User: The target is DivIVA, a cell division protein from Aeromicrobium, and the binder is an antibody Fv.

Target sequence: MTTVPTPLFSMVRWREGYKAEEVDVFLAEVQRALAGRLPDHALAERIRSAVFTPVRLRPGYDMQQVDDHLDELHLLASQGHPRT

Starting design: VH: EVQLLESGGGLVQPGGSLRLSCAASGFTVSENVMSWVRQAPGKGLEWVSSIFAGDDATYYADSVKGRFTISRDNSKNTLYLQMNSLRAEDTAVYYCARFDVNDDDPDGDPVVWGQGTTVTVSS VL: QAVLTQPASLSASPGASASLTCTLRSGLKVRYYYFYWYQQKPGSPPQYLLRYLNDSSKQQGSGVPSRFSGSKDASANAGILLISGLQSEDEADYYCMILHDSGEVFGGGTKLTVL

Which part of the target does the antibody cover?

Advisor: The site consists mainly of two target loop stretches, Arg13 to Glu16 and Phe52 to Arg58, along with the helical residues Met63, Gln64 and Asp67. Numbering runs sequentially along each chain rather than following an antibody scheme. All structures and binding outcomes here are computed, and none is measured.

User: VL Tyr33, in CDR-L1, rests against target Arg15. What does VL Tyr33 to Phe do?

Advisor: The variant scores level with the starting design, which remains the current lead. Phe keeps the contact with target Arg15, suggesting that the hydroxyl adds little.

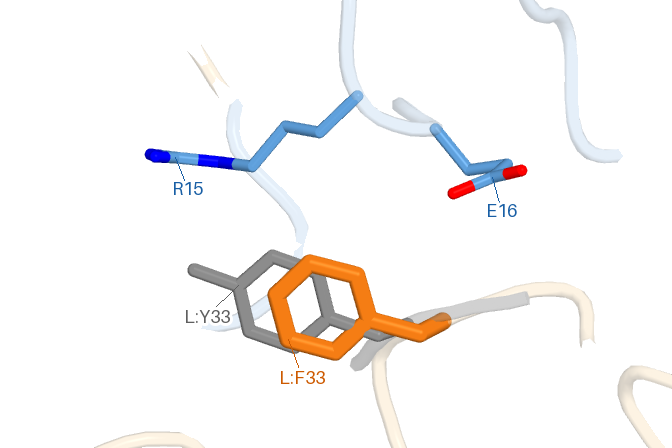
VL Tyr33 to Phe beside target Arg15 and Glu16, with the old side chain gray, the new one orange and target residues blue. The close-ups each come from a single predicted structure, whose polar contacts are dashed; the text counts only contacts that most of the models share.

User: VL Tyr36 only grazes target Glu16 and Arg56. What about VL Tyr36 to Arg?

Advisor: Predicted binding is about the same, so Tyr stays. The new Arg forms a salt bridge with target Glu16 but also lies near the positive target Arg56, and attraction and repulsion may cancel.

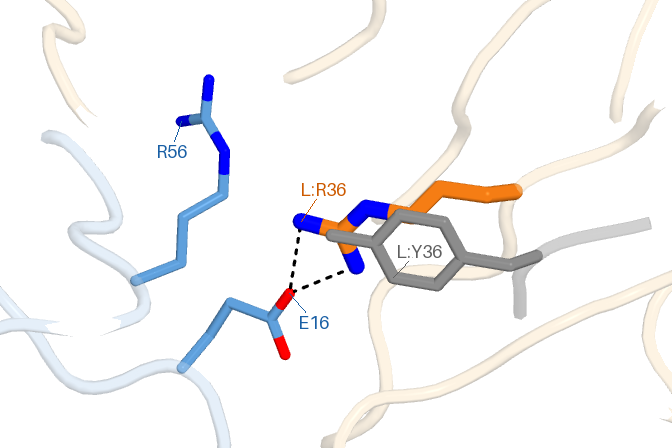
VL Tyr36 to Arg, with target Glu16 and Arg56.

User: In CDR-L3, VL Ser102 has marginal contact with target Trp14. How does VL Ser102 to Asp fare?

Advisor: It roughly ties with the current lead and is not kept. Asp stays at the edge of target Trp14. The salt bridge between VL Asp101 and target Arg15 disappears, with no evident net cost.

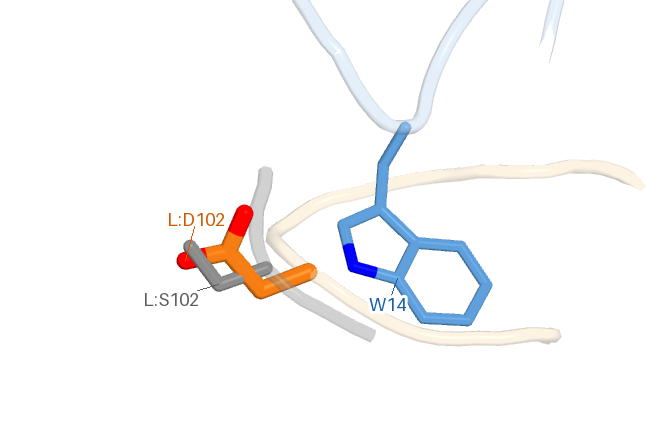
VL Ser102 to Asp, with target Trp14.

User: VL Ser57, in CDR-L2, just reaches target Pro54. What happens with VL Ser57 to Tyr?

Advisor: This variant is a better predicted binder and becomes the current lead. Tyr lies against target Val51, Thr53 and Pro54, although the salt bridge from VL Asp101 to target Arg15 is lost. The broad ring probably helps by covering surface that Ser is too short to bury.

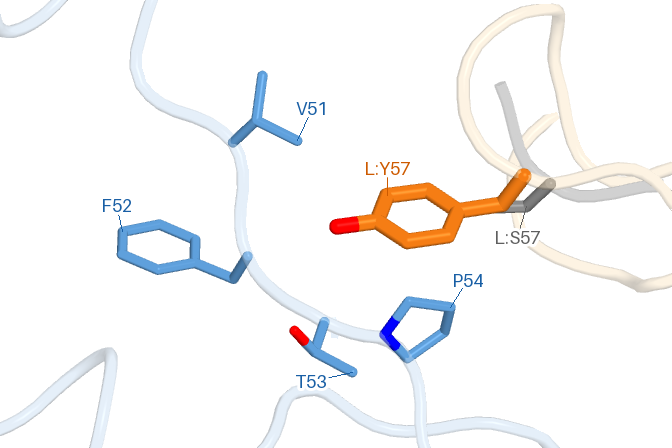
VL Ser57 to Tyr, with target Val51, Phe52, Thr53 and Pro54.

User: VH Phe52, in CDR-H2, sits against target Arg13, Trp14 and Leu57. What about VH Phe52 to Val?

Advisor: It scores below the current lead, so Phe stays. Val hardly reaches those residues, and VH Phe99 loses its contact with target Leu57. The shorter side chain likely leaves a gap, which new hydrogen bonds from VL Tyr57 to target Thr53 do not offset.

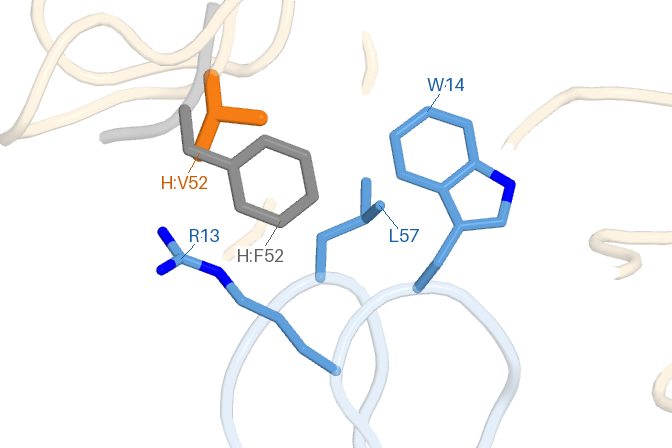
VH Phe52 to Val, with target Arg13, Trp14 and Leu57.

User: VH Phe99, in CDR-H3, leans on target Leu57. How does VH Phe99 to Leu compare?

Advisor: The prediction hardly moves, and Phe is retained. Leu also meets target Leu57, so this contact does not seem to need an aromatic ring.

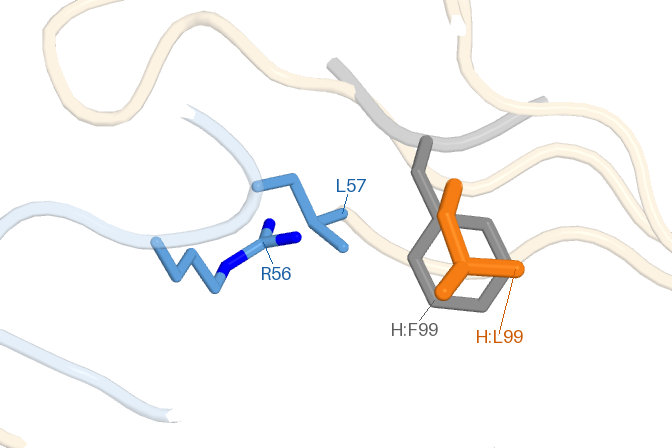
VH Phe99 to Leu, with target Arg56 and Leu57.

User: VL Gly103, in CDR-L3, brushes target Trp14. What does VL Gly103 to Glu give?

Advisor: A poorer predicted binder, so Gly stays. Glu also makes only slight contact with target Trp14, and the contacts do not explain the drop. The loop may need glycine's small size or backbone freedom.

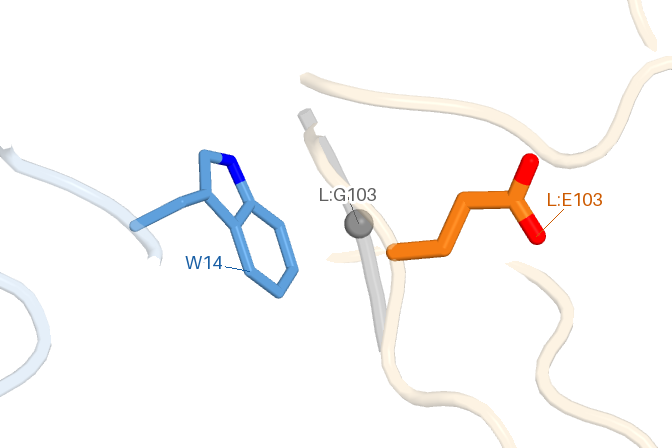
VL Gly103 to Glu, with target Trp14.

User: VL Tyr33 still lies against target Arg15. What about VL Tyr33 to His?

Advisor: The variant scores above the current lead and takes its place, carrying VL Tyr57 along. His gives up the contact with target Arg15 and only skims target Glu16, while VL Asp101 regains its salt bridge to that arginine. A ring smaller than Tyr or Phe may leave room for the pair, though the bridge's earlier loss without evident cost makes this explanation tentative.

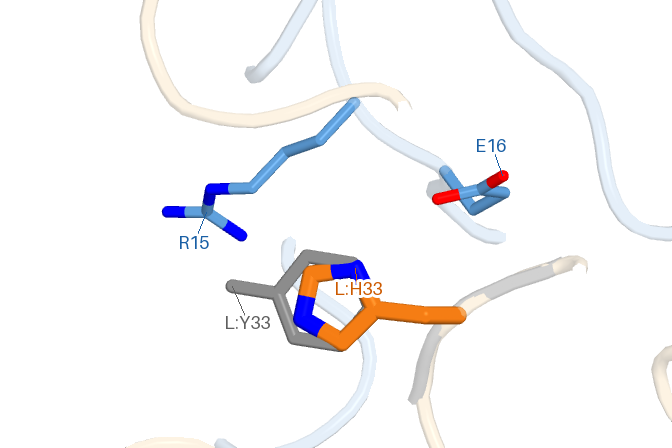
VL Tyr33 to His, with target Arg15 and Glu16.

User: VH Phe52 contacts target Arg13, Trp14 and Leu57, and VL Gly103 borders that same Trp14. What if VH Phe52 to Trp is combined with VL Gly103 to Tyr?

Advisor: The pair scores far below the current lead and is dropped. Trp keeps the partners of Phe, Tyr adds no substantial contact, and the framework residue VH Trp47 loses its contact with target Trp14. Crowding around that target ring is plausible, but the effects of the two replacements cannot be separated.

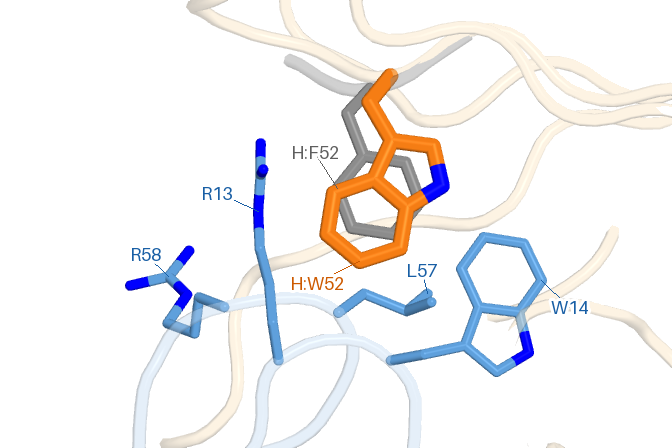
VH Phe52 to Trp, with target Arg13, Trp14, Leu57 and Arg58.

User: VL Leu99, in CDR-L3, nestles among target Trp14, Arg56 and Leu57. What about VL Leu99 to Gln, together with VL Gly103 to Leu at the fringe of target Trp14?

Advisor: This is a far poorer predicted binder, and neither replacement is kept. Of the old partners, Gln retains only target Leu57, and the new Leu scarcely meets target Trp14. VL Asp101 loses its salt bridge to target Arg15, although VH Asp104 gains one to target Lys19. Reduced nonpolar contact, loss of the glycine or both could be responsible.

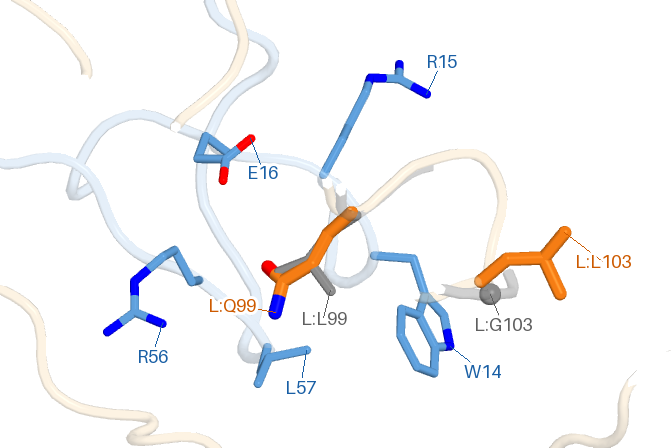
VL Leu99 to Gln and VL Gly103 to Leu, with target Trp14, Arg15, Glu16, Arg56 and Leu57.

User: VL Tyr57 covers target Val51, Thr53 and Pro54. How does VL Tyr57 to Asp do?

Advisor: It scores below the current lead, which keeps Tyr. Asp makes only a glancing contact with target Pro54. VL Tyr34 also loses contact with that proline, and the backbone hydrogen bond from VH Asp100 to target Arg56 goes. Like Ser, Asp appears too short and polar to cover this patch.

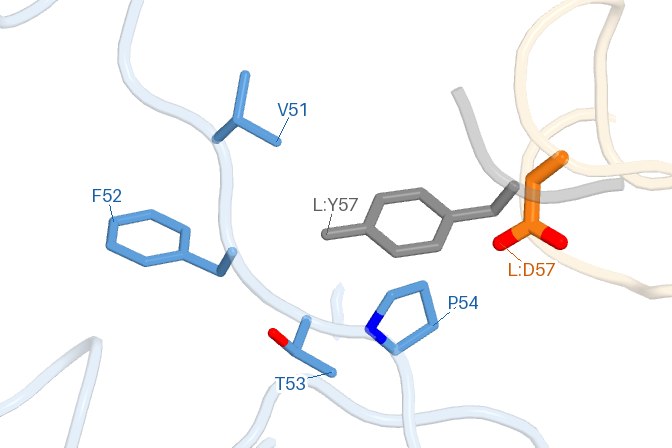
VL Tyr57 to Asp, with target Val51, Phe52, Thr53 and Pro54.

User: In CDR-L3, VL His100 lightly touches target Trp14, and VL Glu104 rests against it. What comes of VL His100 to Gly with VL Glu104 to Met?

Advisor: Together they make a better predicted binder, which becomes the current lead. Gly forms a hydrogen bond with target Arg15, backbone to backbone, Met maintains the contact with target Trp14, and VL Leu99 now reaches target Arg15 too. Gly may let the loop settle closer, and Met may suit the tryptophan ring better than a charged side chain does. Neither is tested alone, so the credit belongs to the pair.

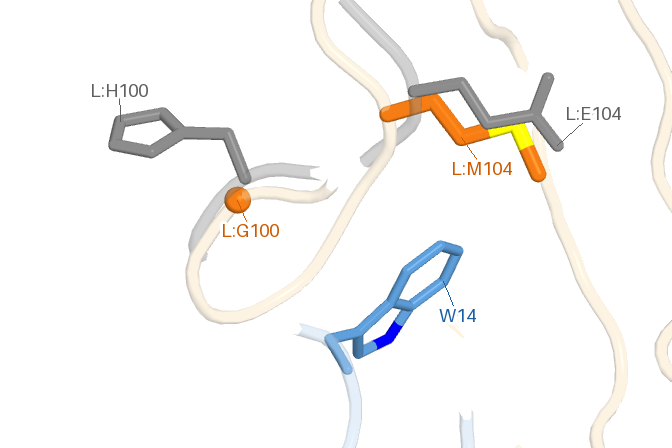
VL His100 to Gly and VL Glu104 to Met, with target Trp14.

User: VL Ser102 remains at the margin of target Trp14. What about VL Ser102 to Asn?

Advisor: It scores on a par with the current lead, so Ser stays. Asn has just as little contact with target Trp14. Taken with the Asp variant, this suggests that the position accepts various small polar side chains.

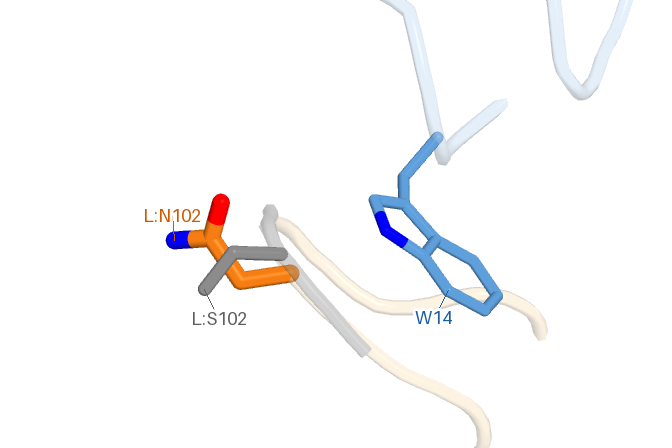
VL Ser102 to Asn, with target Trp14.

User: VH Tyr59, in CDR-H2, lies against target Trp14, and VH Phe99 against target Leu57. What happens with VH Tyr59 to Leu plus VH Phe99 to Gln?

Advisor: Predicted binding is essentially unchanged, and the current lead stands. Both new side chains keep those partners. Target Trp14 gains a contact with VH Val33 and a hydrogen bond from the VL Gly103 backbone, but loses VH Trp47. VH Phe52 also parts from target Leu57, and VL Gly100 loses its bond to target Arg15. These gains and losses may balance.

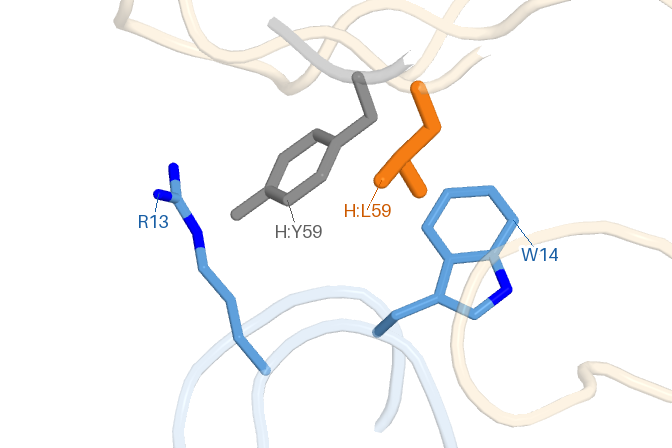
VH Tyr59 to Leu, with target Arg13 and Trp14.

User: VH Asp100, in CDR-H3, hydrogen bonds through its backbone to target Arg56. What does VH Asp100 to Asn change?

Advisor: The variant scores about even with the current lead and is not adopted. The hydrogen bond persists, presumably because it does not depend on the side chain's charge.

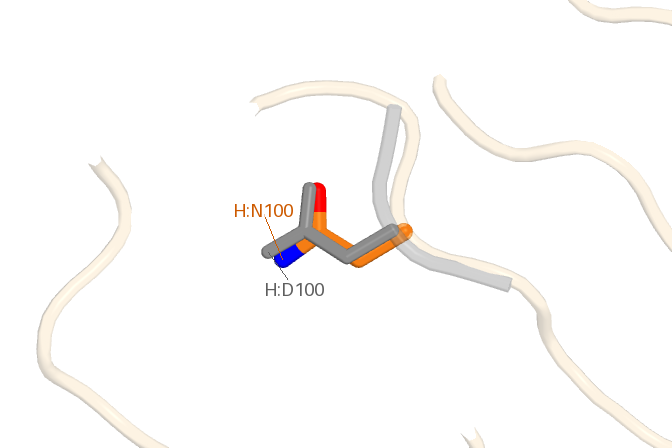
VH Asp100 to Asn, with no target residue near enough to be drawn.

User: Which design is best overall?

Advisor: It is the current lead, which carries VL Tyr33 to His, Ser57 to Tyr, His100 to Gly and Glu104 to Met, with VH unchanged. It scores far above the starting design, and its interface is predicted with moderate confidence.

Final design: VH: EVQLLESGGGLVQPGGSLRLSCAASGFTVSENVMSWVRQAPGKGLEWVSSIFAGDDATYYADSVKGRFTISRDNSKNTLYLQMNSLRAEDTAVYYCARFDVNDDDPDGDPVVWGQGTTVTVSS VL: QAVLTQPASLSASPGASASLTCTLRSGLKVRYHYFYWYQQKPGSPPQYLLRYLNDSYKQQGSGVPSRFSGSKDASANAGILLISGLQSEDEADYYCMILGDSGMVFGGGTKLTVL

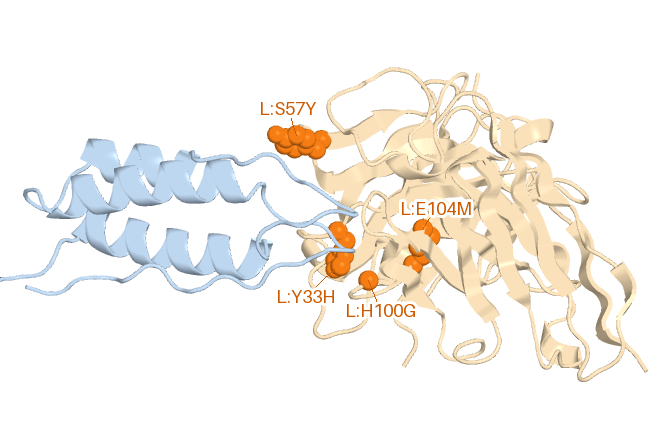
The whole final complex, with the target pale blue, the binder pale orange and side chains that differ from the start as orange spheres.

User: What does this target want from a binder?

Advisor: The predictions favor a snug, largely nonpolar surface around target Trp14 and Leu57. VH Phe52 and VL Leu99 contact both, while VH Trp47, VH Tyr59 and VL Met104 help surround the tryptophan. They also favor Tyr over short polar residues at VL 57, against target Pro54, and His over Tyr or Phe at VL 33. In CDR-L3 they prefer Gly at VL 103, and Gly at VL 100 paired with Met at VL 104.

Polar contacts complete the modelled interface. VL Asp101 pairs with target Arg15, VH Asp103 with target Arg56, and VL Arg31 and Tyr32 with target Asp67, although none of these binder positions is varied.

The predictions argue against shrinking VH Phe52 to Val, or placing Asp at VL 57 or Glu at VL 103. The largest losses come with a bulky residue at VL 103 combined with either Trp at VH 52 or Gln at VL 99. The replacements tried at VL 36, VL 102, VH 59, VH 99 and VH 100 are tolerated but bring no predicted gain.